The binder covers a broad, largely nonpolar surface on its target, a polyketide cyclase from Bacteroidota. Strands and helices supply aliphatic and aromatic side chains, while polar and charged residues offer hydrogen bonds and salt bridges alongside them.

The target sequence is: MSDISTFESRTGKLTCTPSEIFDFVTDIRNFSQFIPDGASINKLNIERESCSFNISPLGNVNINLTEKDPHNKVIYNGNVLQSNDFSLILKIKENIAGKAEVLLRLEAHLNPLLKMMATKPIGDFLEKMVEEMEKFKNWRTAN

The starting design, a minibinder of 64 residues, is: SRRIRELRKLLKQARSLAIIFLIFKFYAEGVGERPNYDQASRAKAKSIALYEKTQRELREELAK

The binder's first helix makes most of the contacts, laying hydrophobic side chains against target residues such as F86, L106, I122 and F125. Its second helix reaches the target's P57, L58, M117 and D124. All structures and binding outcomes here are computed predictions, not laboratory measurements. Mutations are always in the binder, and each mutant is compared with the current lead, initially the starting design.

The Q13M/I20V mutant, modelled with the target, appears to be a far weaker binder. In the lead, Q13 hydrogen bonds to the backbone of target N111, and I20 rests against target F86, L106 and I122. Methionine gives up the polar amide and valine shortens a hydrophobic anchor. Either could matter, but the mutant cannot be placed reliably on the target.

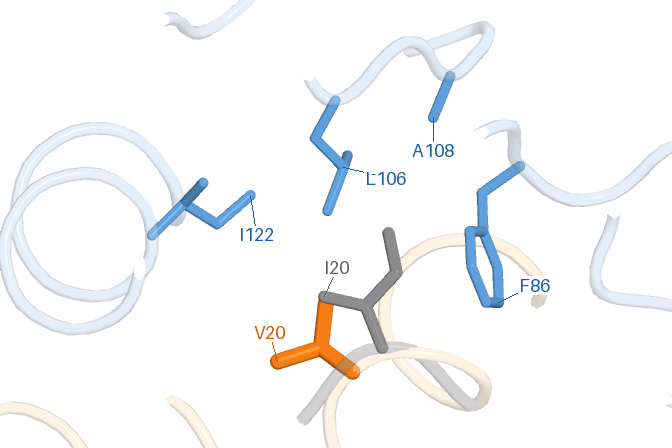
I20V is overlaid on the lead's pose, with the old side chain gray, the new one orange, and target F86, L106, A108 and I122 blue. Here and below, any dashes link polar atoms that lie close in one sampled model; the text goes by what most predictions agree on, which may be fewer bonds.

In the I23V/E33V mutant, the predicted interaction is greatly weakened. I23 normally meets target I63 and F86, while E33, in the binder's loop, forms a salt bridge with target K128. Valine has less reach at one site and no charge at the other, though no dependable model emerges to show the consequences.

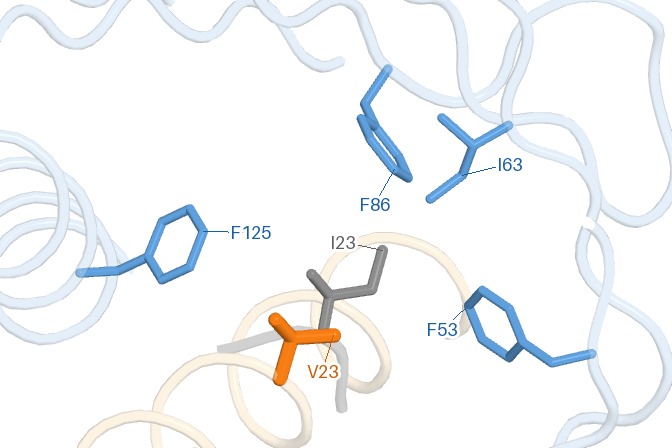
I23V is shown with target F53, I63, F86 and F125.

The binding prediction for I20Y/F26M is a large loss. Tyrosine brings a bulky ring and a hydroxyl into the nonpolar surroundings of I20, and methionine replaces the ring that lies against target I41. Crowding at position 20 is plausible, but the mutant's placement is too uncertain to confirm it.

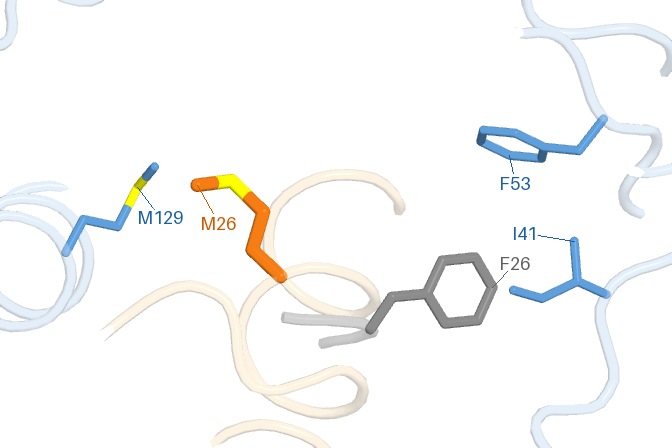
F26M is overlaid on the lead's pose beside target I41, F53 and M129.

Following L17K/Y51V, predicted binding is sharply reduced. Lysine puts a charge where L17 touches target L110 and L114, and valine removes the second-helix ring that covers target P57 and L58. Both changes seem poorly suited to nonpolar partners, although the new contacts cannot be established.

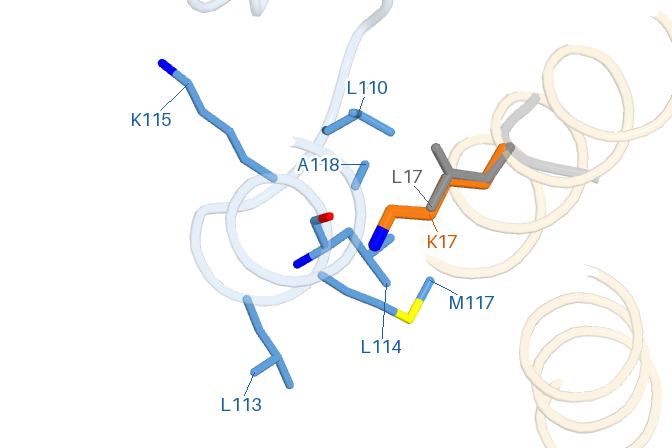
L17K is overlaid on the lead's pose near target L110, L114, M117 and A118.

For the E29Q/L50E mutant, the computed strength of binding shrinks greatly. In the lead, E29 leans on target P36 and L50 only grazes target L114. Such modest contacts do not explain so large an effect, and the mutant yields no trustworthy complex to inspect.

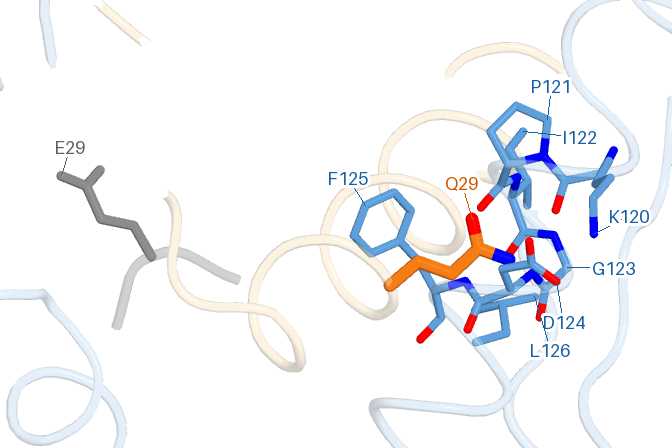
E29Q is overlaid on the lead's pose, with target K120 through L126 drawn.

The F24G/E33Q pair is predicted to disfavor binding. F24 sits among target L106, I122 and F125, whereas glycine scarcely reaches F125 and is also a poor helix former. Q33 replaces the salt bridge to target K128 with a hydrogen bond, and binder K12 loses its bond to target S83. The missing hydrophobic side chain is a likely, though unproven, cause.

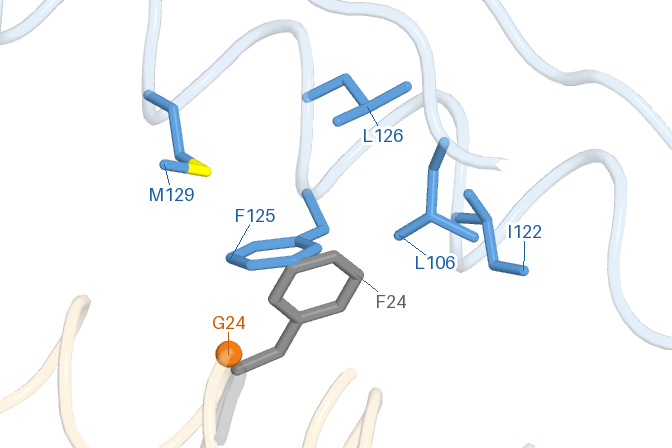
F24G is shown with target L106, I122, F125 and M129.

Modelled in the complex, R15V/I19S looks like a much weaker binder. V15 still touches target V80 but cannot reproduce arginine's salt bridge to D85 or its hydrogen bond to S83. S19 remains against target V61 and F86, offering them a small polar group in place of isoleucine. Binder K12 and S16 also lose hydrogen bonds, suggesting that the surrounding polar network loosens.

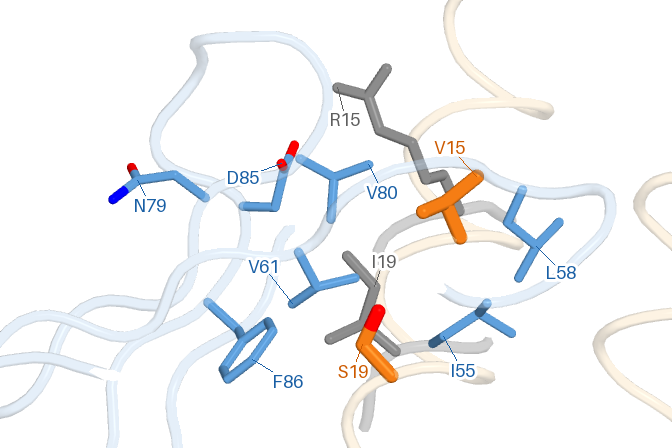
R15V and I19S are shown with target L58, V61, V80, D85 and F86.

In the A14L/F26I mutant, the predicted interaction is strengthened. Alanine hardly reaches target L114, but leucine settles against it. I26 keeps the contact with target I41 and adds I35. The extra nonpolar contact probably outweighs the loss of the hydrogen bond from binder K12 to target S83, though neither mutation can be credited alone. This mutant becomes the current lead.

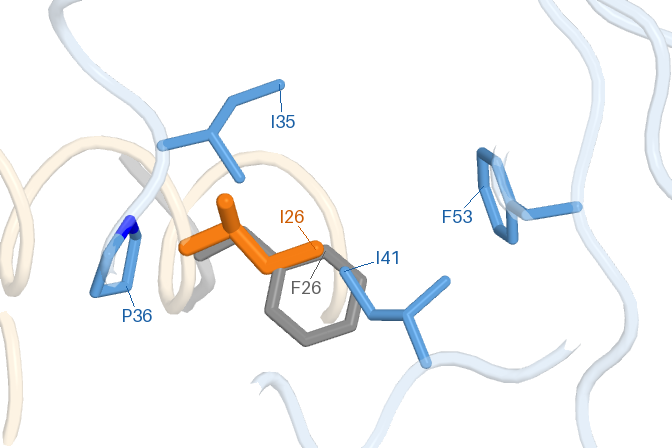
F26I is shown with target I35, P36, I41 and F53.

The binding prediction for L22T/E33D is a gain. T22 keeps leucine's contact with target I55 but releases F53, and D33 touches target K128 without the former salt bridge. Binder I23 now meets target F53, and binder N36 moves from target K128 to D124, while A18 and I20 lose some packing. These exchanges do not clearly explain the gain. Both mutations are carried forward.

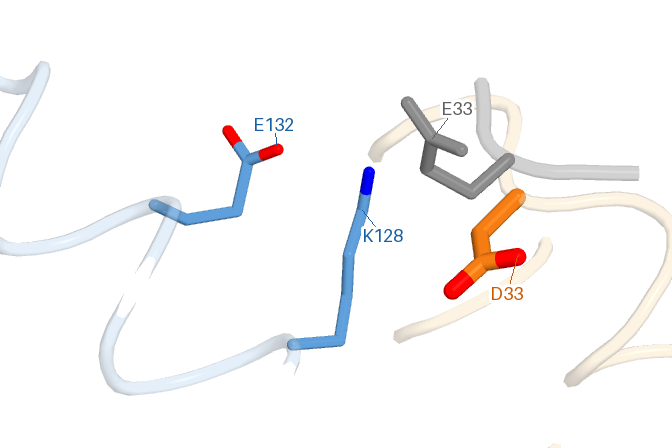
E33D is shown with target K128 and E132.

Following G30A/E52Y, predicted binding is essentially unaltered. Alanine rests on target F34 and P36, and tyrosine on target P57, all partners that the old residues only brush. Binder Y27 meanwhile loses contact with target F34. Added contact evidently need not improve a design, and the current lead stands.

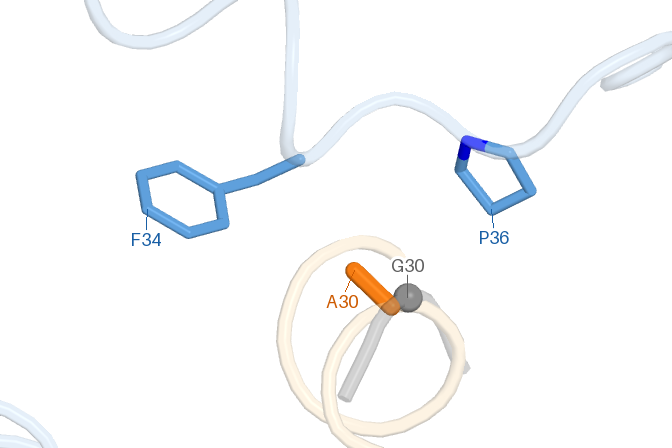
G30A is shown with target F34 and P36.

For the F21L/I23V mutant, the expected strength of binding shrinks. F21 spans target A118, P121 and I122, but leucine only skims P121. Valine likewise withdraws from target F86 and hardly reaches F53 or I63. Both replacements remain hydrophobic, so lost size and fit are the likely problem. Neither is kept.

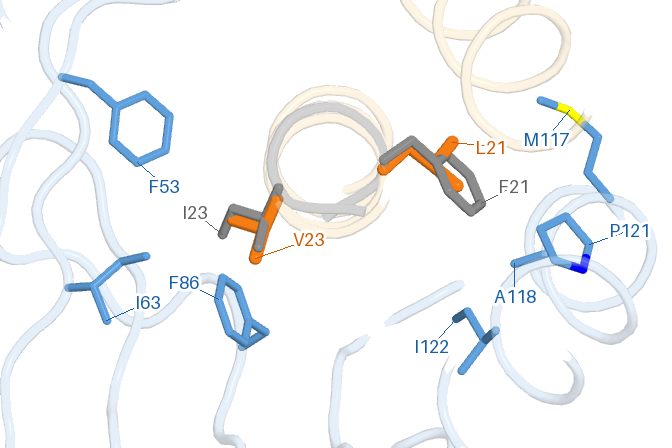
F21L and I23V are shown with target F53, I63, F86, A118, P121 and I122.

Together, L17Q and Y51R are predicted to disfavor binding strongly. Q17 stays against target L110 and L114 and adds a hydrogen bond to the backbone of H109, but R51 leaves target P57 and L58 without finding a lasting partner. The binder shifts, and its K12 and Q13 lose contacts. As with L17K/Y51V, these sites seem better served by leucine and tyrosine, although their contributions cannot be separated.

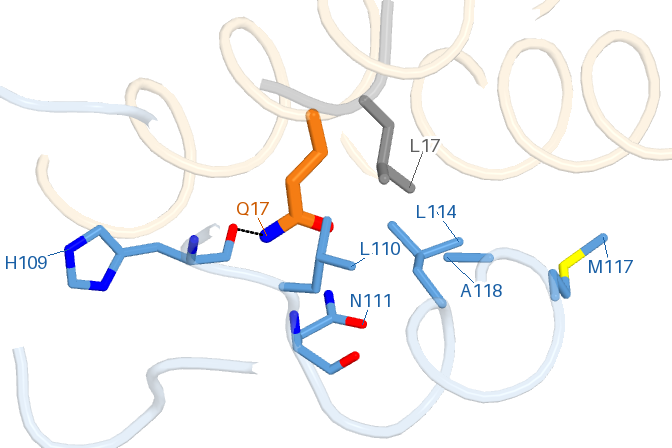
L17Q is shown with target H109, L110, N111 and L114.

The modelled E29Y/Q39Y mutant appears to bind far more weakly. Y29 keeps the contact with target P36 and adds target A39. On the second helix, Y39 still meets target P121 but loses glutamine's hydrogen bond to D124, which binder N36 also leaves. Losing this polar attachment may contribute, though the contacts only partly account for so large a drop.

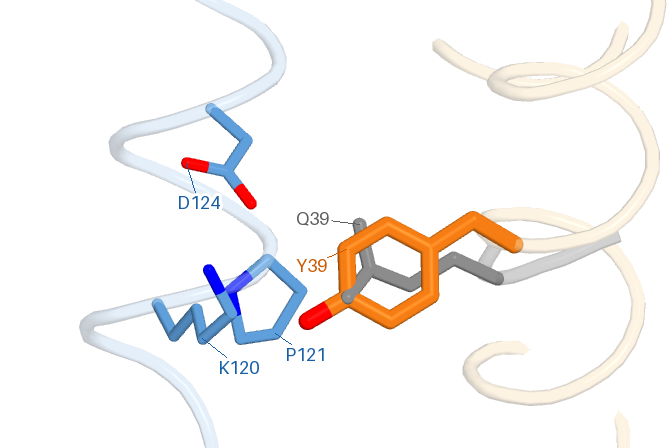
Q39Y is shown with target K120, P121 and D124.

In the S16E/Y27L mutant, the predicted interaction is roughly preserved. Serine's hydrogen bonds to target D85 give way to glutamate's bonds to target H109, with like charges now close together. Binder K12 gains a salt bridge to target D85. L27 retains target F125 but loses F34 and M129. Gains and losses may cancel, and the current lead is unchanged.

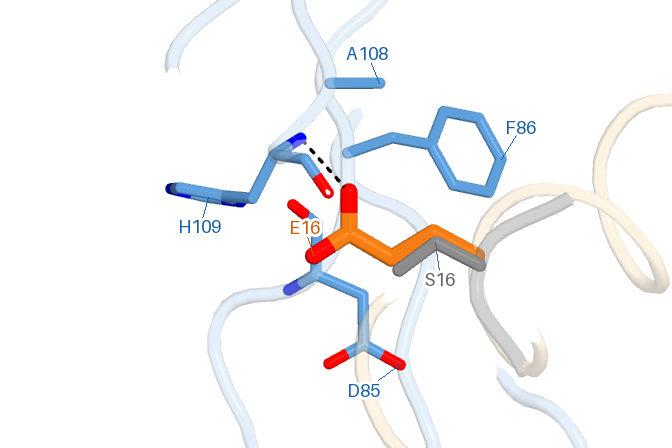
S16E is shown with target D85, F86, A108 and H109.

The binding prediction for F21I/Y27R is a large loss. Isoleucine makes no sustained contact where phenylalanine covers target A118, P121 and I122. R27 keeps target M129 and forms a salt bridge with E132, but gives up F34 and F125. The new charge pair apparently cannot make up for the lost aromatic packing.

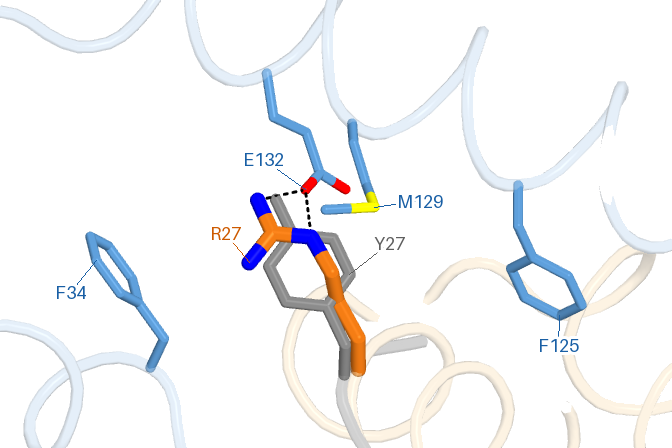
Y27R is shown with target F34, F125, M129 and E132.

Following A18I/F24I, predicted binding is enhanced. I18 bears on target L58, which alanine only approaches. I24 gives up target L106 but, unlike glycine at this position, holds I122 and F125. Nearby, binder I19 gains target L58 and binder I20 regains target I122, while F21 and I23 shed some contact. The helix may fit better overall, and this mutant becomes the current lead.

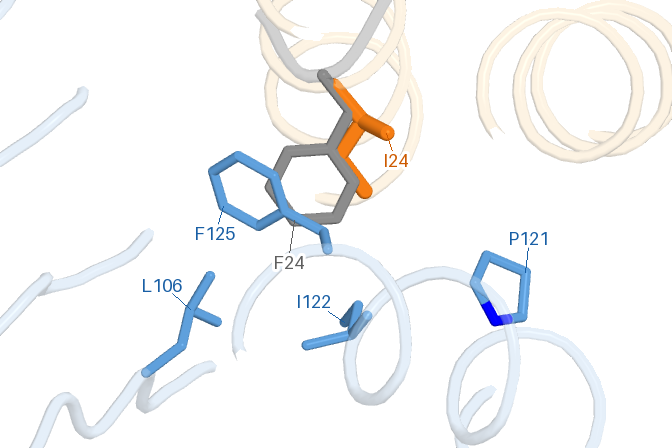
F24I is shown with target L106, P121, I122 and F125.

For the S16N/I23Y mutant, the computed strength of binding falls. N16 bonds to the target backbone at D85 and H109 but loses serine's bond to the D85 side chain. Y23 keeps target I63 while trading F86 for F53. Since S16E is tolerated in another pairing, suspicion falls on the bulky tyrosine, though asparagine may carry its own cost.

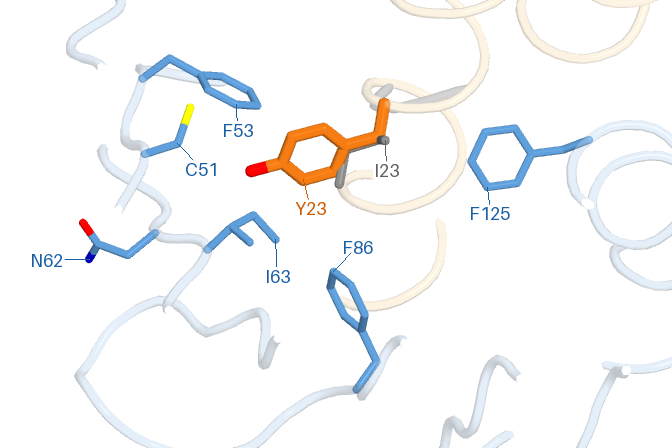
I23Y is shown with target F53, I63, F86 and F125.

Within the first helix, L14F and F21P are predicted to disfavor binding. F14 meets target L114 just as leucine does, but proline loses the hold on target A118 and P121. Proline also lacks the amide hydrogen that a helix relies on, and distortion could explain why binder Q13 and S16 lose hydrogen bonds.

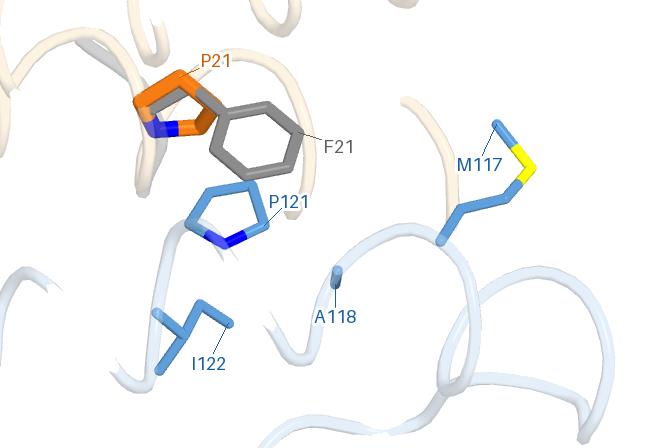
F21P is shown with target M117, A118, P121 and I122.

Modelled with the target, I19V/S47H seems no different as a binder. V19 keeps target V61 and F86, and exchanges L58 and D85 for I55. H47, like the serine it replaces, makes only glancing contact near target M117. Enough hydrophobic packing presumably survives, but neither mutation is adopted.

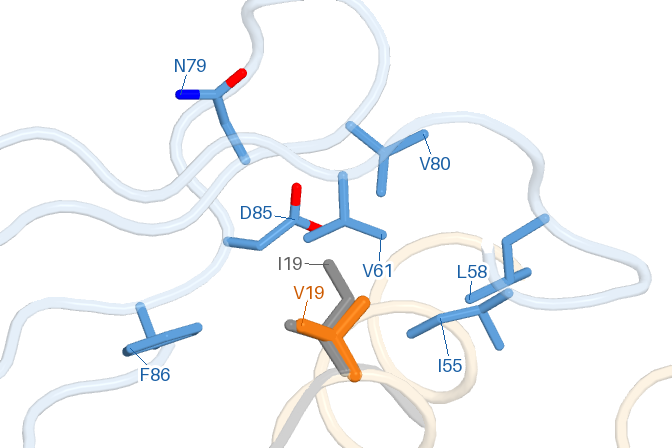
I19V is shown with target I55, L58, V61, D85 and F86.

The best design overall carries A14L, A18I, L22T, F24I, F26I and E33D, and is predicted to bind far better than the starting design.

Its sequence is: SRRIRELRKLLKQLRSLIIIFTIIKIYAEGVGDRPNYDQASRAKAKSIALYEKTQRELREELAK

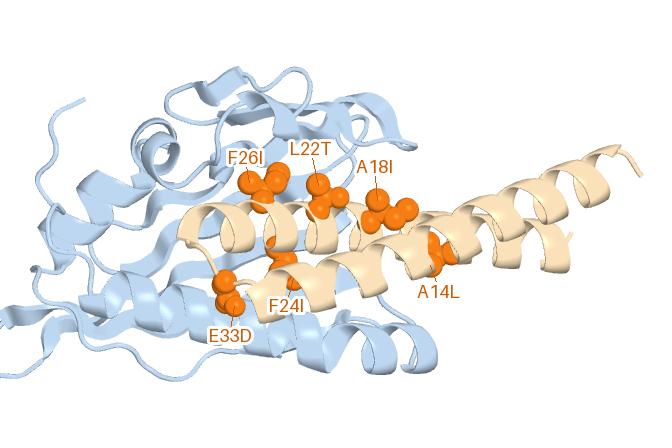
The final complex shows the target in pale blue and the binder in pale orange, with side chains that differ from the start as orange spheres.

Against this target, the predictions favor a helix with an extended hydrophobic face, bearing in mind that every preference is inferred from paired mutations. Leucines at binder positions 14 and 17 cover the target's L110 and L114 patch. Isoleucines at 18, 19, 20, 23, 24 and 26 meet target I41, L58, V61, I63, F86, L106, I122 and F125, with valine apparently tolerable at 19. Position 21 favors phenylalanine against target A118 and P121, since leucine, isoleucine and proline all lose most or all of that contact.

Around this face, the favored design keeps binder R15 and S16 paired with target D85, Q13 with target N111, and Q39 with target D124, while the ring of Y51 covers target P57 and L58. Threonine suffices at binder position 22, and the salt bridge from position 33 appears dispensable.

The predictions argue against polar or charged residues at binder positions 17 and 19, valine or tyrosine at 20 and 23, proline at 21 and glycine at 24. They also discourage giving up well-fitted nonpolar packing for an isolated hydrogen bond or salt bridge.